# Mutating a minibinder along the β-strands of YabP

A site built mainly of β-strands poses a double chemical problem. A partner that joins the strands must align its backbone amides and carbonyls with theirs, and must also accommodate the side chains projecting above and below them. On the sporulation protein YabP from Bacillota, these included the nonpolar L11, L13, A71, L72 and F73, with the charged D15, R16, E34 and K47 nearby. The binder was a miniprotein of 87 residues. All structures and judgments of binding here came from computation, and none from experiment.

Target sequence: MEQKKTTGHSLTLCDREKLTLTGVTDVDAFNEEEITVITDFGELTVKGELLHVEALDLECGSMQITGKVTALFYTQHREGGGLFGRLFHG

Starting binder: SKKWTIPPPGPGDIILPGTGNLEEILEEALLRQVSEEKAEKVLDKLEDVIDELEKYVEEGYDVLLVVRRNEDGSYKHKYEVEEEEDQ

Structure prediction before any mutation:
């Protein structure tokens, strides 16, 4: 069975009111101005106003955010994994 | 209602739906991905594009700027400008 979540990370912004994401593995922090979404390919930062998580399904990796979106950027890493990456192996 | 069709993103993508302060927001995003030295290099290469887009924003246009990091470490970009009367 090869139905393991594969890397369909995608991003669709409709009408600046709805952001749909796939490939989500976790959500780190959220408030009405910033939401940090964890993916296998990096941390995605969503910046905006009146942001709300409308739907989240971590089993299929889907997420919907509503509100005014002003920026979307990956904040995953500095080259080399950084300090955070080494903490996983103790 | 407006729709922005954003290409599938990848690691290192920065997507700015453009509401002002593009250079400042782009710099912040770059510094979370790369060193300050590399961020300055990318900003220098995009200076003319950013200047042009900020003029559009000042005039009330909607803009979208996408900055993508290629696998070889170089950056490419594309942008769209949406006129208020355009169909």
């Amino acid at each position: 069975m090869e139905q393991k979540k594969t890397t369909g990370h995608s991003l669709t912004l409709c009408d600046r009111e709805k952001l749909t994401l796939t490939g989500v593995t976790d959500v780190d922090a959220f408030n009405e101005e910033e939401i940090t979404v964890i993916t296998d390919f990096g941390e995605l930062t969503v910046k905006g106003e009146l942001l709300h998580v409308e739907a989240l399904d971590l089993e299929c990796g889907s997420m919907q955010i509503t509100g005014k979106v002003t920026a979307l950027f990956y904040t995953q890493h500095r080259e080399g994994g950084g300090l955070f990456g080494r903490l996983f192996h103790g | 209602s407006k729709k922005w069709t954003i290409p599938p993103p990848g690691p290192g993508d920065i997507i700015l739906p453009g509401t002002g302060n593009l250079e400042e927001i782009l710099e912040e995003a770059l510094l979370r991905q790369v060193s300050e030295e590399k961020a300055e290099k990318v900003l220098d290469k995009l200076e003319d594009v950013i200047d042009e887009l900020e003029k559009y924003v000042e005039e009330g246009y909607d803009v979208l700027l996408v900055v993508r990091r290629n696998e070889d470490g170089s950056y490419k970009h594309k942008y769209e400008v949406e006129e208020e009367e355009d169909q």

In the starting model, W4 in the binder's first strand made a backbone hydrogen bond with target L13, while D13 and I15 in its second strand paired with target Y74 and L72. Binder I14, A29 and R32 gathered around target F73, and binder E28 and D62 formed salt bridges with target K47 and R16, respectively. Each mutant was made from, and compared with, the best design so far, called the incumbent. Mutations always refer to the binder.

## I14L/I25V

The I14L/I25V mutant was a poorer predicted binder than the starting design. Binder I14, in the second strand, had rested against target F73, and I25, in the first helix, had grazed target A71. Leucine lacks the β-branching that suits a strand, and valine is a carbon shorter than isoleucine. Either change could have loosened the packing, but the mutant could not be placed reliably on the target.

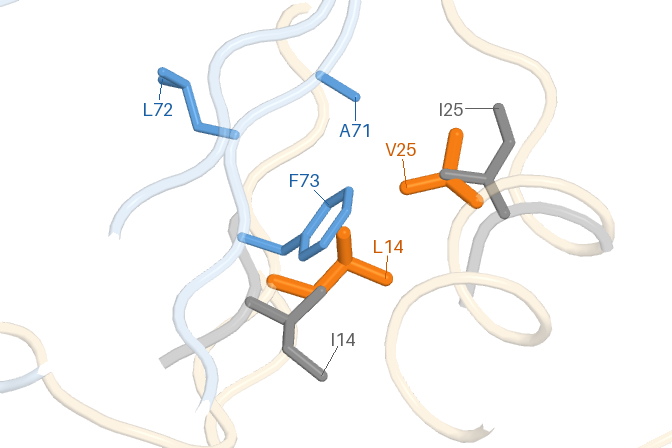
I14L/I25V near target A71, L72 and F73, with old side chains in gray, new ones in orange and target residues in blue. Here and below, any dashes link polar atoms that lie close in one sampled model; a bond that most other predictions lack is treated as absent in the text.

## P17V

P17V left predicted binding about where it was. The proline, in the second strand, had lain against target L13. Valine kept that contact, reached target R16 and formed a backbone hydrogen bond with target T70, as might be expected once an amide hydrogen was available. Binder I25 also settled against target A71. These gains may have been offset by the loss of proline's rigidity, and the incumbent stayed.

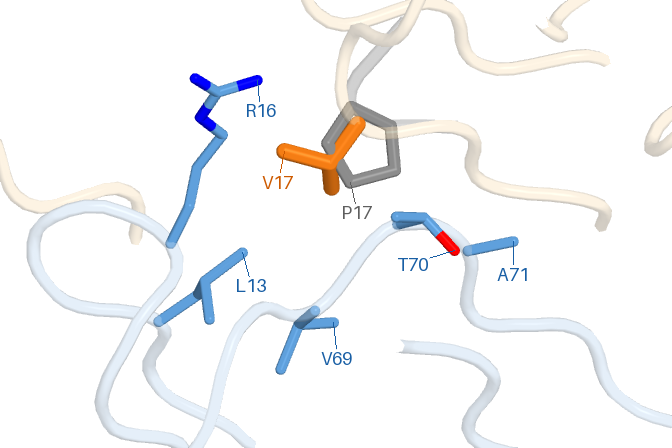
P17V with target L13, R16, V69, T70 and A71.

## I6M

Replacing I6 with methionine gave a poorer predicted binder. The isoleucine, in the first strand, had packed against target L11, and no dependable pose emerged for the mutant. Methionine is also hydrophobic, but its flexible, unbranched chain may have supported the strand less well.

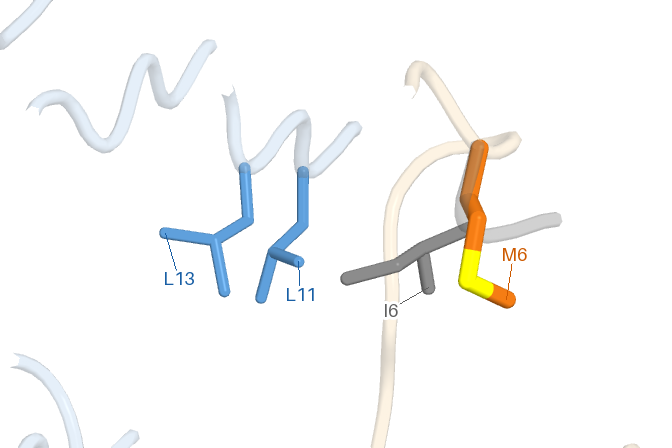
I6M beside target L11 and L13, with the mutant laid onto the earlier design's pose.

## R32Q

The R32Q mutant was on a par with the incumbent in predicted binding. From the first helix, arginine had stretched across target F73 and T75. Glutamine retained only the F73 contact, while the backbone of binder S1 gained a hydrogen bond to target D15. The positive charge thus seemed dispensable in this design.

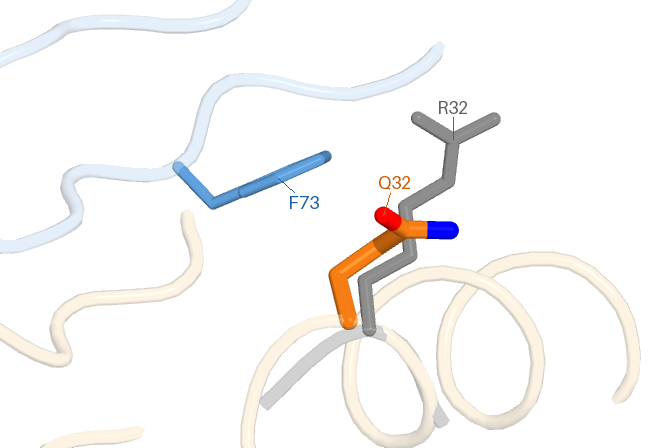
R32Q beside target F73, with the old binder laid onto the new pose.

## P11E

With P11E, the design became a poorer predicted binder. This proline sat in the loop between the first two strands and touched target F41. The mutant's placement was uncertain, but a carboxylate would plausibly have been costly to strip of water beside an aromatic ring.

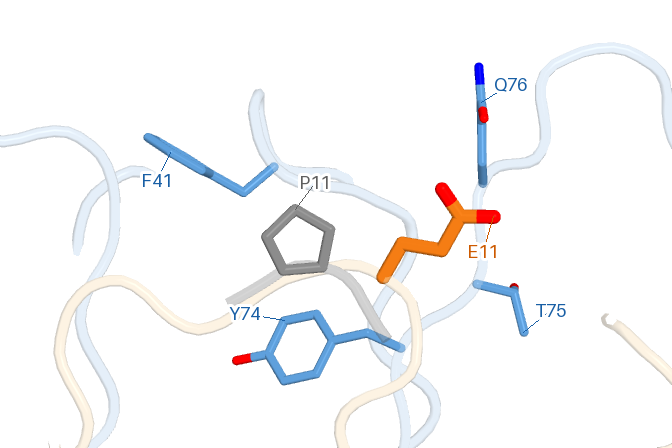
P11E with target F41, Y74, T75 and Q76.

## P9R/I15L

P9R/I15L yielded a poorer predicted binder, with no trustworthy pose. Binder P9, in the same loop, had packed against target L11 and Y74, and I15 had met target L72 through both backbone and side chain. A long cation might have fitted badly in that nonpolar spot, or leucine might have disturbed the strand pairing. The two effects could not be separated.

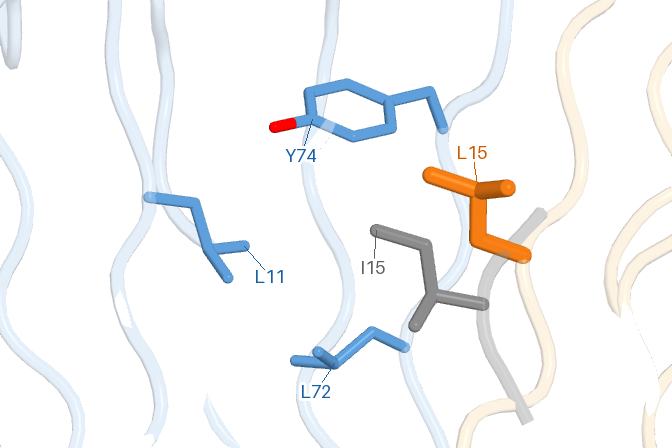
The I15L mutation with target L11, L72 and Y74.

## P11M

P11M made no appreciable difference to predicted binding. Methionine left target F41 for target Q76, and binder P8 took over the contact with F41. The loop apparently could do without a proline at this position, although the exchange brought no advantage.

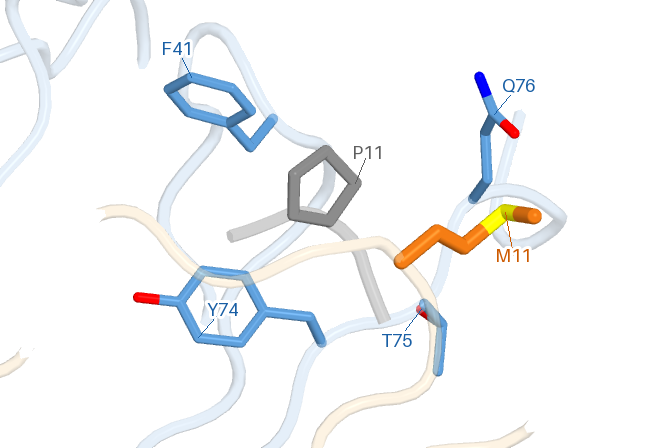
P11M with target F41, Y74, T75 and Q76.

## P11L

The P11L mutant was neither a better nor a poorer predicted binder. Leucine lay against target T75 and Q76 in place of F41. Proline, methionine and leucine had now performed alike, which suggested that glutamate's charge, more than its size, had been the difficulty.

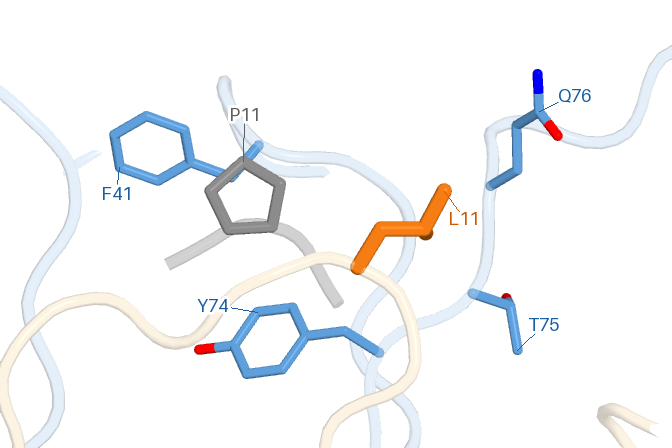
P11L with target F41, Y74, T75 and Q76.

## R32L/R69D

Combining R32L with R69D produced a poorer predicted binder whose position on the target was unresolved. Binder R32 had covered target F73 and T75, whereas R69, in the third strand, had no persistent target contact. Since glutamine had been tolerated at position 32, losing that charge was an unlikely sole cause. Leucine's shape could have been responsible, as could an effect of the charge reversal at position 69 on the binder's own fold.

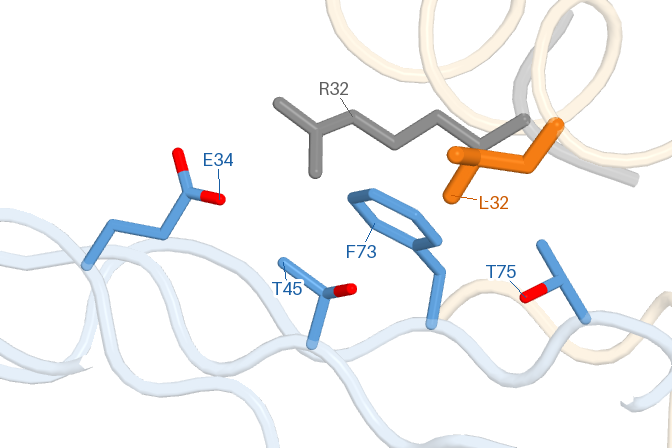
The R32L mutation with target E34, T45, F73 and T75.

## D13N

Predicted binding was essentially unchanged by D13N. Asparagine preserved the second strand's backbone hydrogen bond with target Y74, consistent with a contact that needed no side-chain charge. Elsewhere, binder P11 met target Q76 and binder T19 hydrogen-bonded to the backbone of target V69, but the incumbent was not displaced.

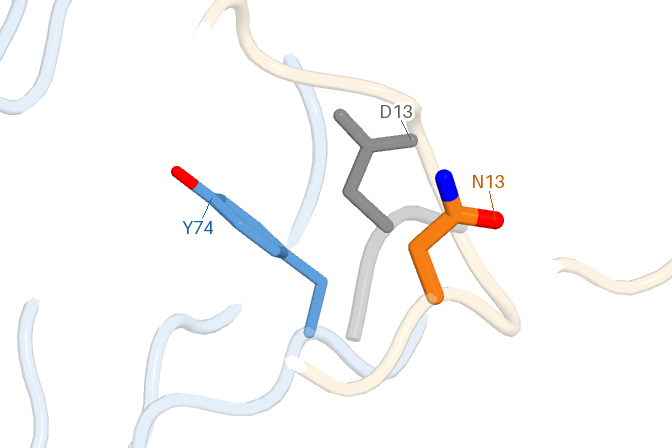
D13N beside target Y74.

## I6F

The I6F mutant roughly matched the incumbent as a predicted binder. Phenylalanine still packed against target L11 and added a backbone hydrogen bond to it, while binder T5 gained a hydrogen bond to target T12. Isoleucine and phenylalanine are both stiffer than methionine and common in strands, which may explain why they served equally well here.

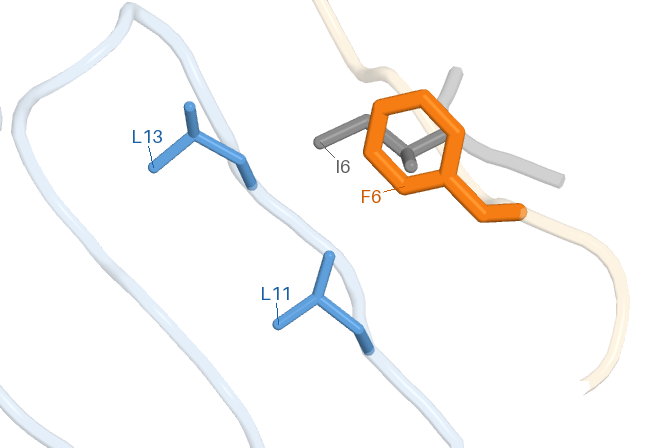
I6F beside target L11 and L13.

## K3R/D13P

A poorer predicted binder resulted from K3R/D13P, and its pose was unreliable. Binder K3, in the first strand, had only brushed target L13 and D15, and arginine conserved its charge. Binder D13, however, had paired with the backbone of target Y74. Proline has no amide hydrogen and fits strands badly, making it the likelier cause, although neither mutation was tested alone.

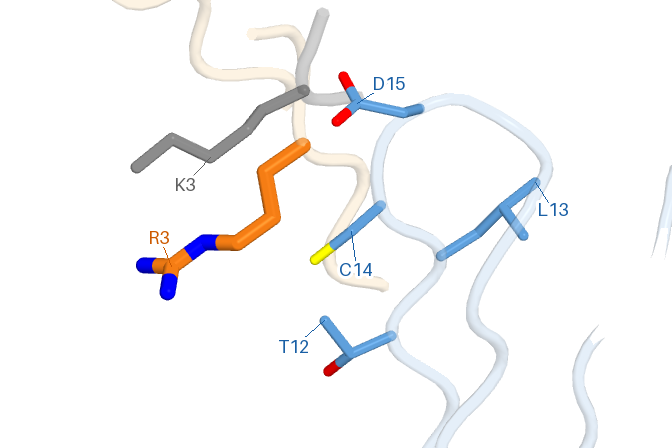
The K3R mutation with target T12, L13, C14 and D15.

## G10F/I14D

The G10F/I14D mutant was a far poorer predicted binder, and no credible complex was obtained. Binder G10 had made only glancing contact with target Y74, while I14 had packed against target F73. Aspartate would have put a charge against that aromatic ring, and phenylalanine might have denied the loop a conformation open to glycine. Either could have accounted for the large loss.

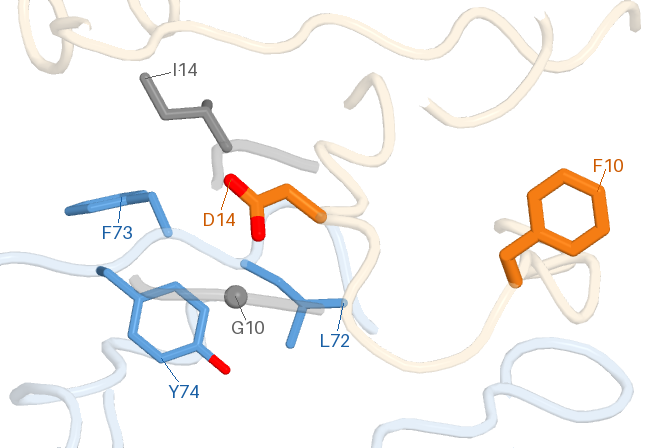
G10F/I14D near target L72, F73 and Y74, with the mutant laid onto the earlier design's pose.

## K2Q

K2Q had little effect on predicted binding. Near the binder's amino terminus, lysine and glutamine made the same hydrogen bonds to target D15, all through their own backbone. This probably explained why the positive charge could be removed even beside an acidic residue.

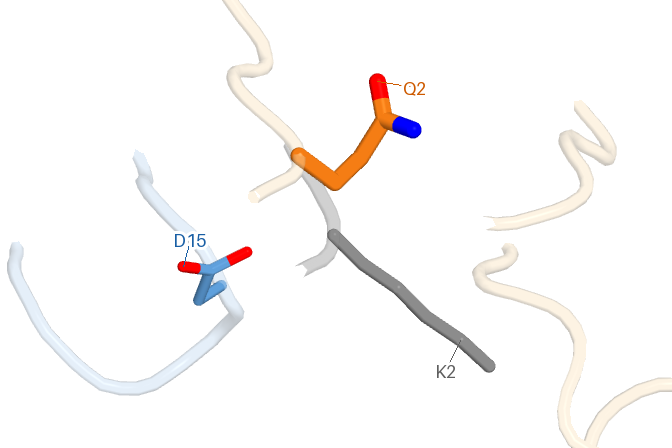
K2Q beside target D15.

## P9G

P9G gave a better predicted binder and became the incumbent. Glycine surrendered proline's packing against target L11 and Y74 and scarcely reached target F41. Its neighbors gained, however: binder P8 met target F41, P11 met target Q76, and G12 formed a backbone hydrogen bond with target Y74. Freed of a ring, the proline-rich loop may have relaxed enough to extend the strand pairing.

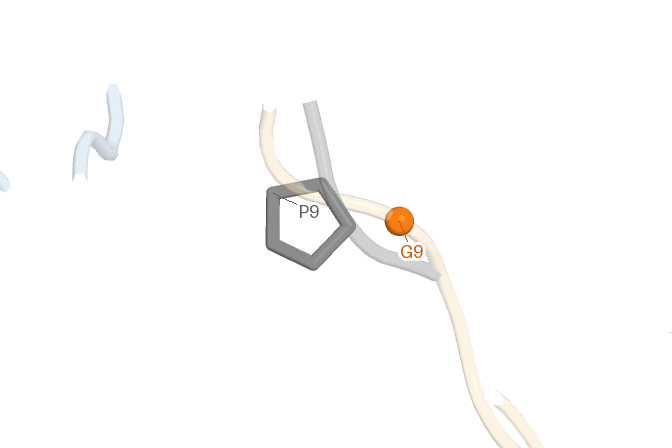
P9G, with the old binder laid onto the new pose and no target residue close enough to be drawn.

## A29I

Added to P9G, A29I made a better predicted binder again and was carried forward. Alanine and isoleucine both contacted target F73 from the first helix, but the larger side chain presumably covered the ring more fully. The improvement came despite the loss of packing between binder I6 and target L11, and between binder P17 and target R16.

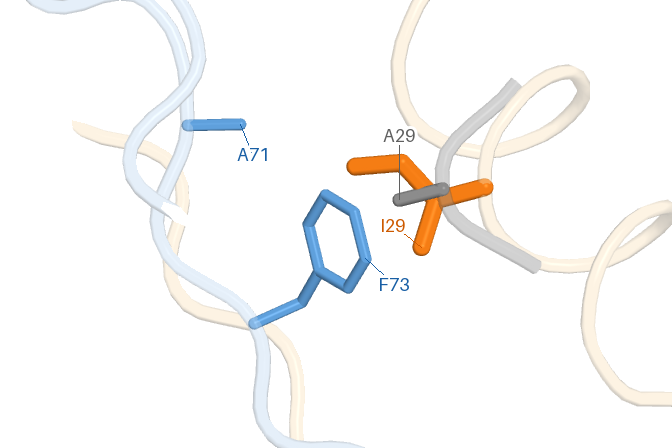
A29I beside target A71 and F73.

## K2N/P17V

K2N/P17V was comparable in predicted binding to the P9G/A29I incumbent, which was retained. Asparagine kept the backbone bonds to target D15. Valine held onto target L13 and T70, traded target V69 for R16, and again bonded to the T70 backbone. Against this, binder L16 lost target A71, and binder T19 lost both its packing on target R16 and its hydrogen bond to target V69. Gains and losses appeared to cancel.

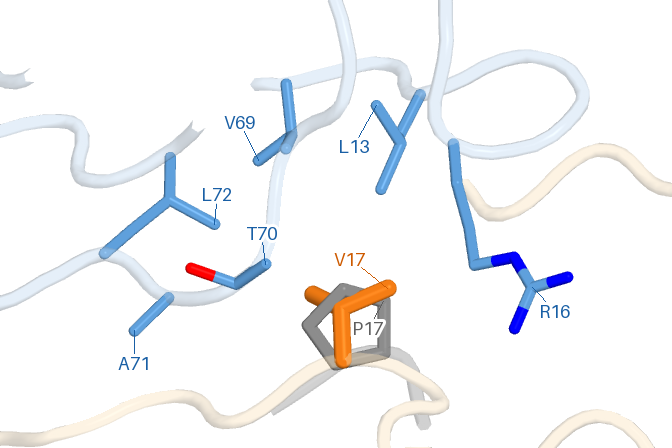
The P17V mutation with target L13, R16, V69, T70, A71 and L72.

## I25V

On its own, I25V turned the incumbent into a far poorer predicted binder with no well-defined pose. The isoleucine had only skimmed target T70 and A71, so its direct contacts did not explain so large a loss. It may have braced the first helix against the binder's strands. Valine might therefore also have contributed to the I14L/I25V result, though that was in a different background.

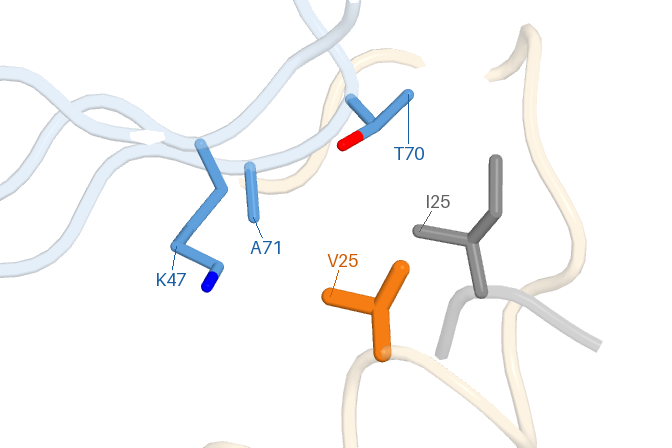
I25V near target K47, T70 and A71.

## K2N/D62N

The K2N/D62N mutant was a better predicted binder and replaced the incumbent. Position 2 kept its backbone bonds to target D15, while at position 62, in the third strand, a hydrogen bond to target R16 replaced the salt bridge. Binder P17 regained contact with that arginine, and binder T19 lost its contacts with target R16 and V69. A neutral amide is cheaper to desolvate than a carboxylate, which may have helped. Earlier mutants with changes at position 2 had been neutral, pointing toward D62N, but it was never tested alone.

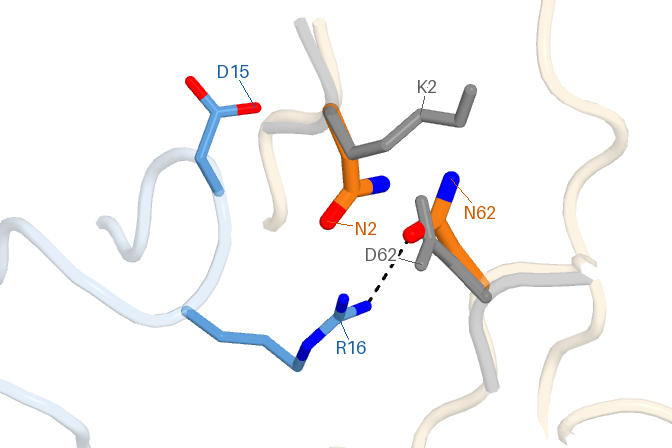
K2N/D62N with target D15 and R16.

## The final design

The best design overall carried K2N/P9G/A29I/D62N. It was a far better predicted binder than the starting design, and its interface was modelled with confidence.

Final binder: SNKWTIPPGGPGDIILPGTGNLEEILEEILLRQVSEEKAEKVLDKLEDVIDELEKYVEEGYNVLLVVRRNEDGSYKHKYEVEEEEDQ

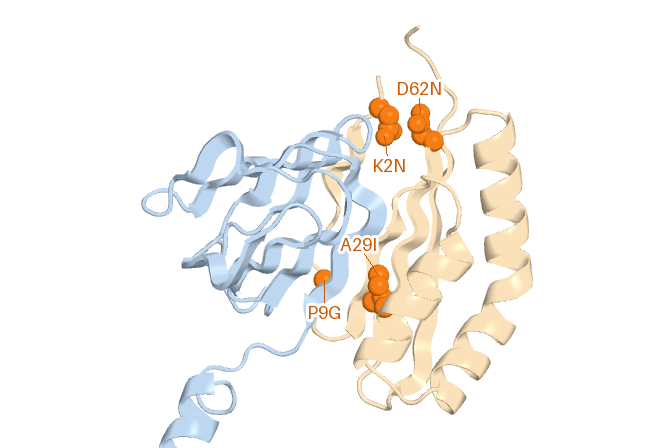
The whole final complex, with the target in pale blue, the binder in pale orange and the side chains that differ from the start as orange spheres.

## What the predictions favored against YabP

The predictions favored a binder that paired with two stretches of target backbone. Binder N2, W4 and I6 bonded to target D15, L13 and L11, while G12 and D13 bonded to target Y74, and I15 to target L72. Side chains had some latitude along these stretches: lysine, glutamine or asparagine served at position 2, aspartate or asparagine at 13, and isoleucine or phenylalanine, but not methionine, at 6. The connecting loop did best with glycine at position 9 and an uncharged, nonpolar residue at 11.

Target F73 was the center of the side-chain packing, contacted by binder I14, I29 and R32, and isoleucine was preferred to alanine at position 29. Binder I15, L16 and P17 continued this nonpolar surface across target L72, A71 and L13, with valine an acceptable alternative at 17. At the margins of the final model, binder E28 and R32 formed salt bridges with target K47 and E34, although R32 also lay near the like charge of K47. A neutral hydrogen-bonding partner at position 62 sufficed for target R16.

The clearest changes to avoid were glutamate at position 11, methionine at 6 and valine at 25, a position that mattered far more than its slight contact suggested. Proline at 13 and aspartate at 14 were chemically suspect as well, but each appeared only in a double mutant, so the predicted case against them remained an inference.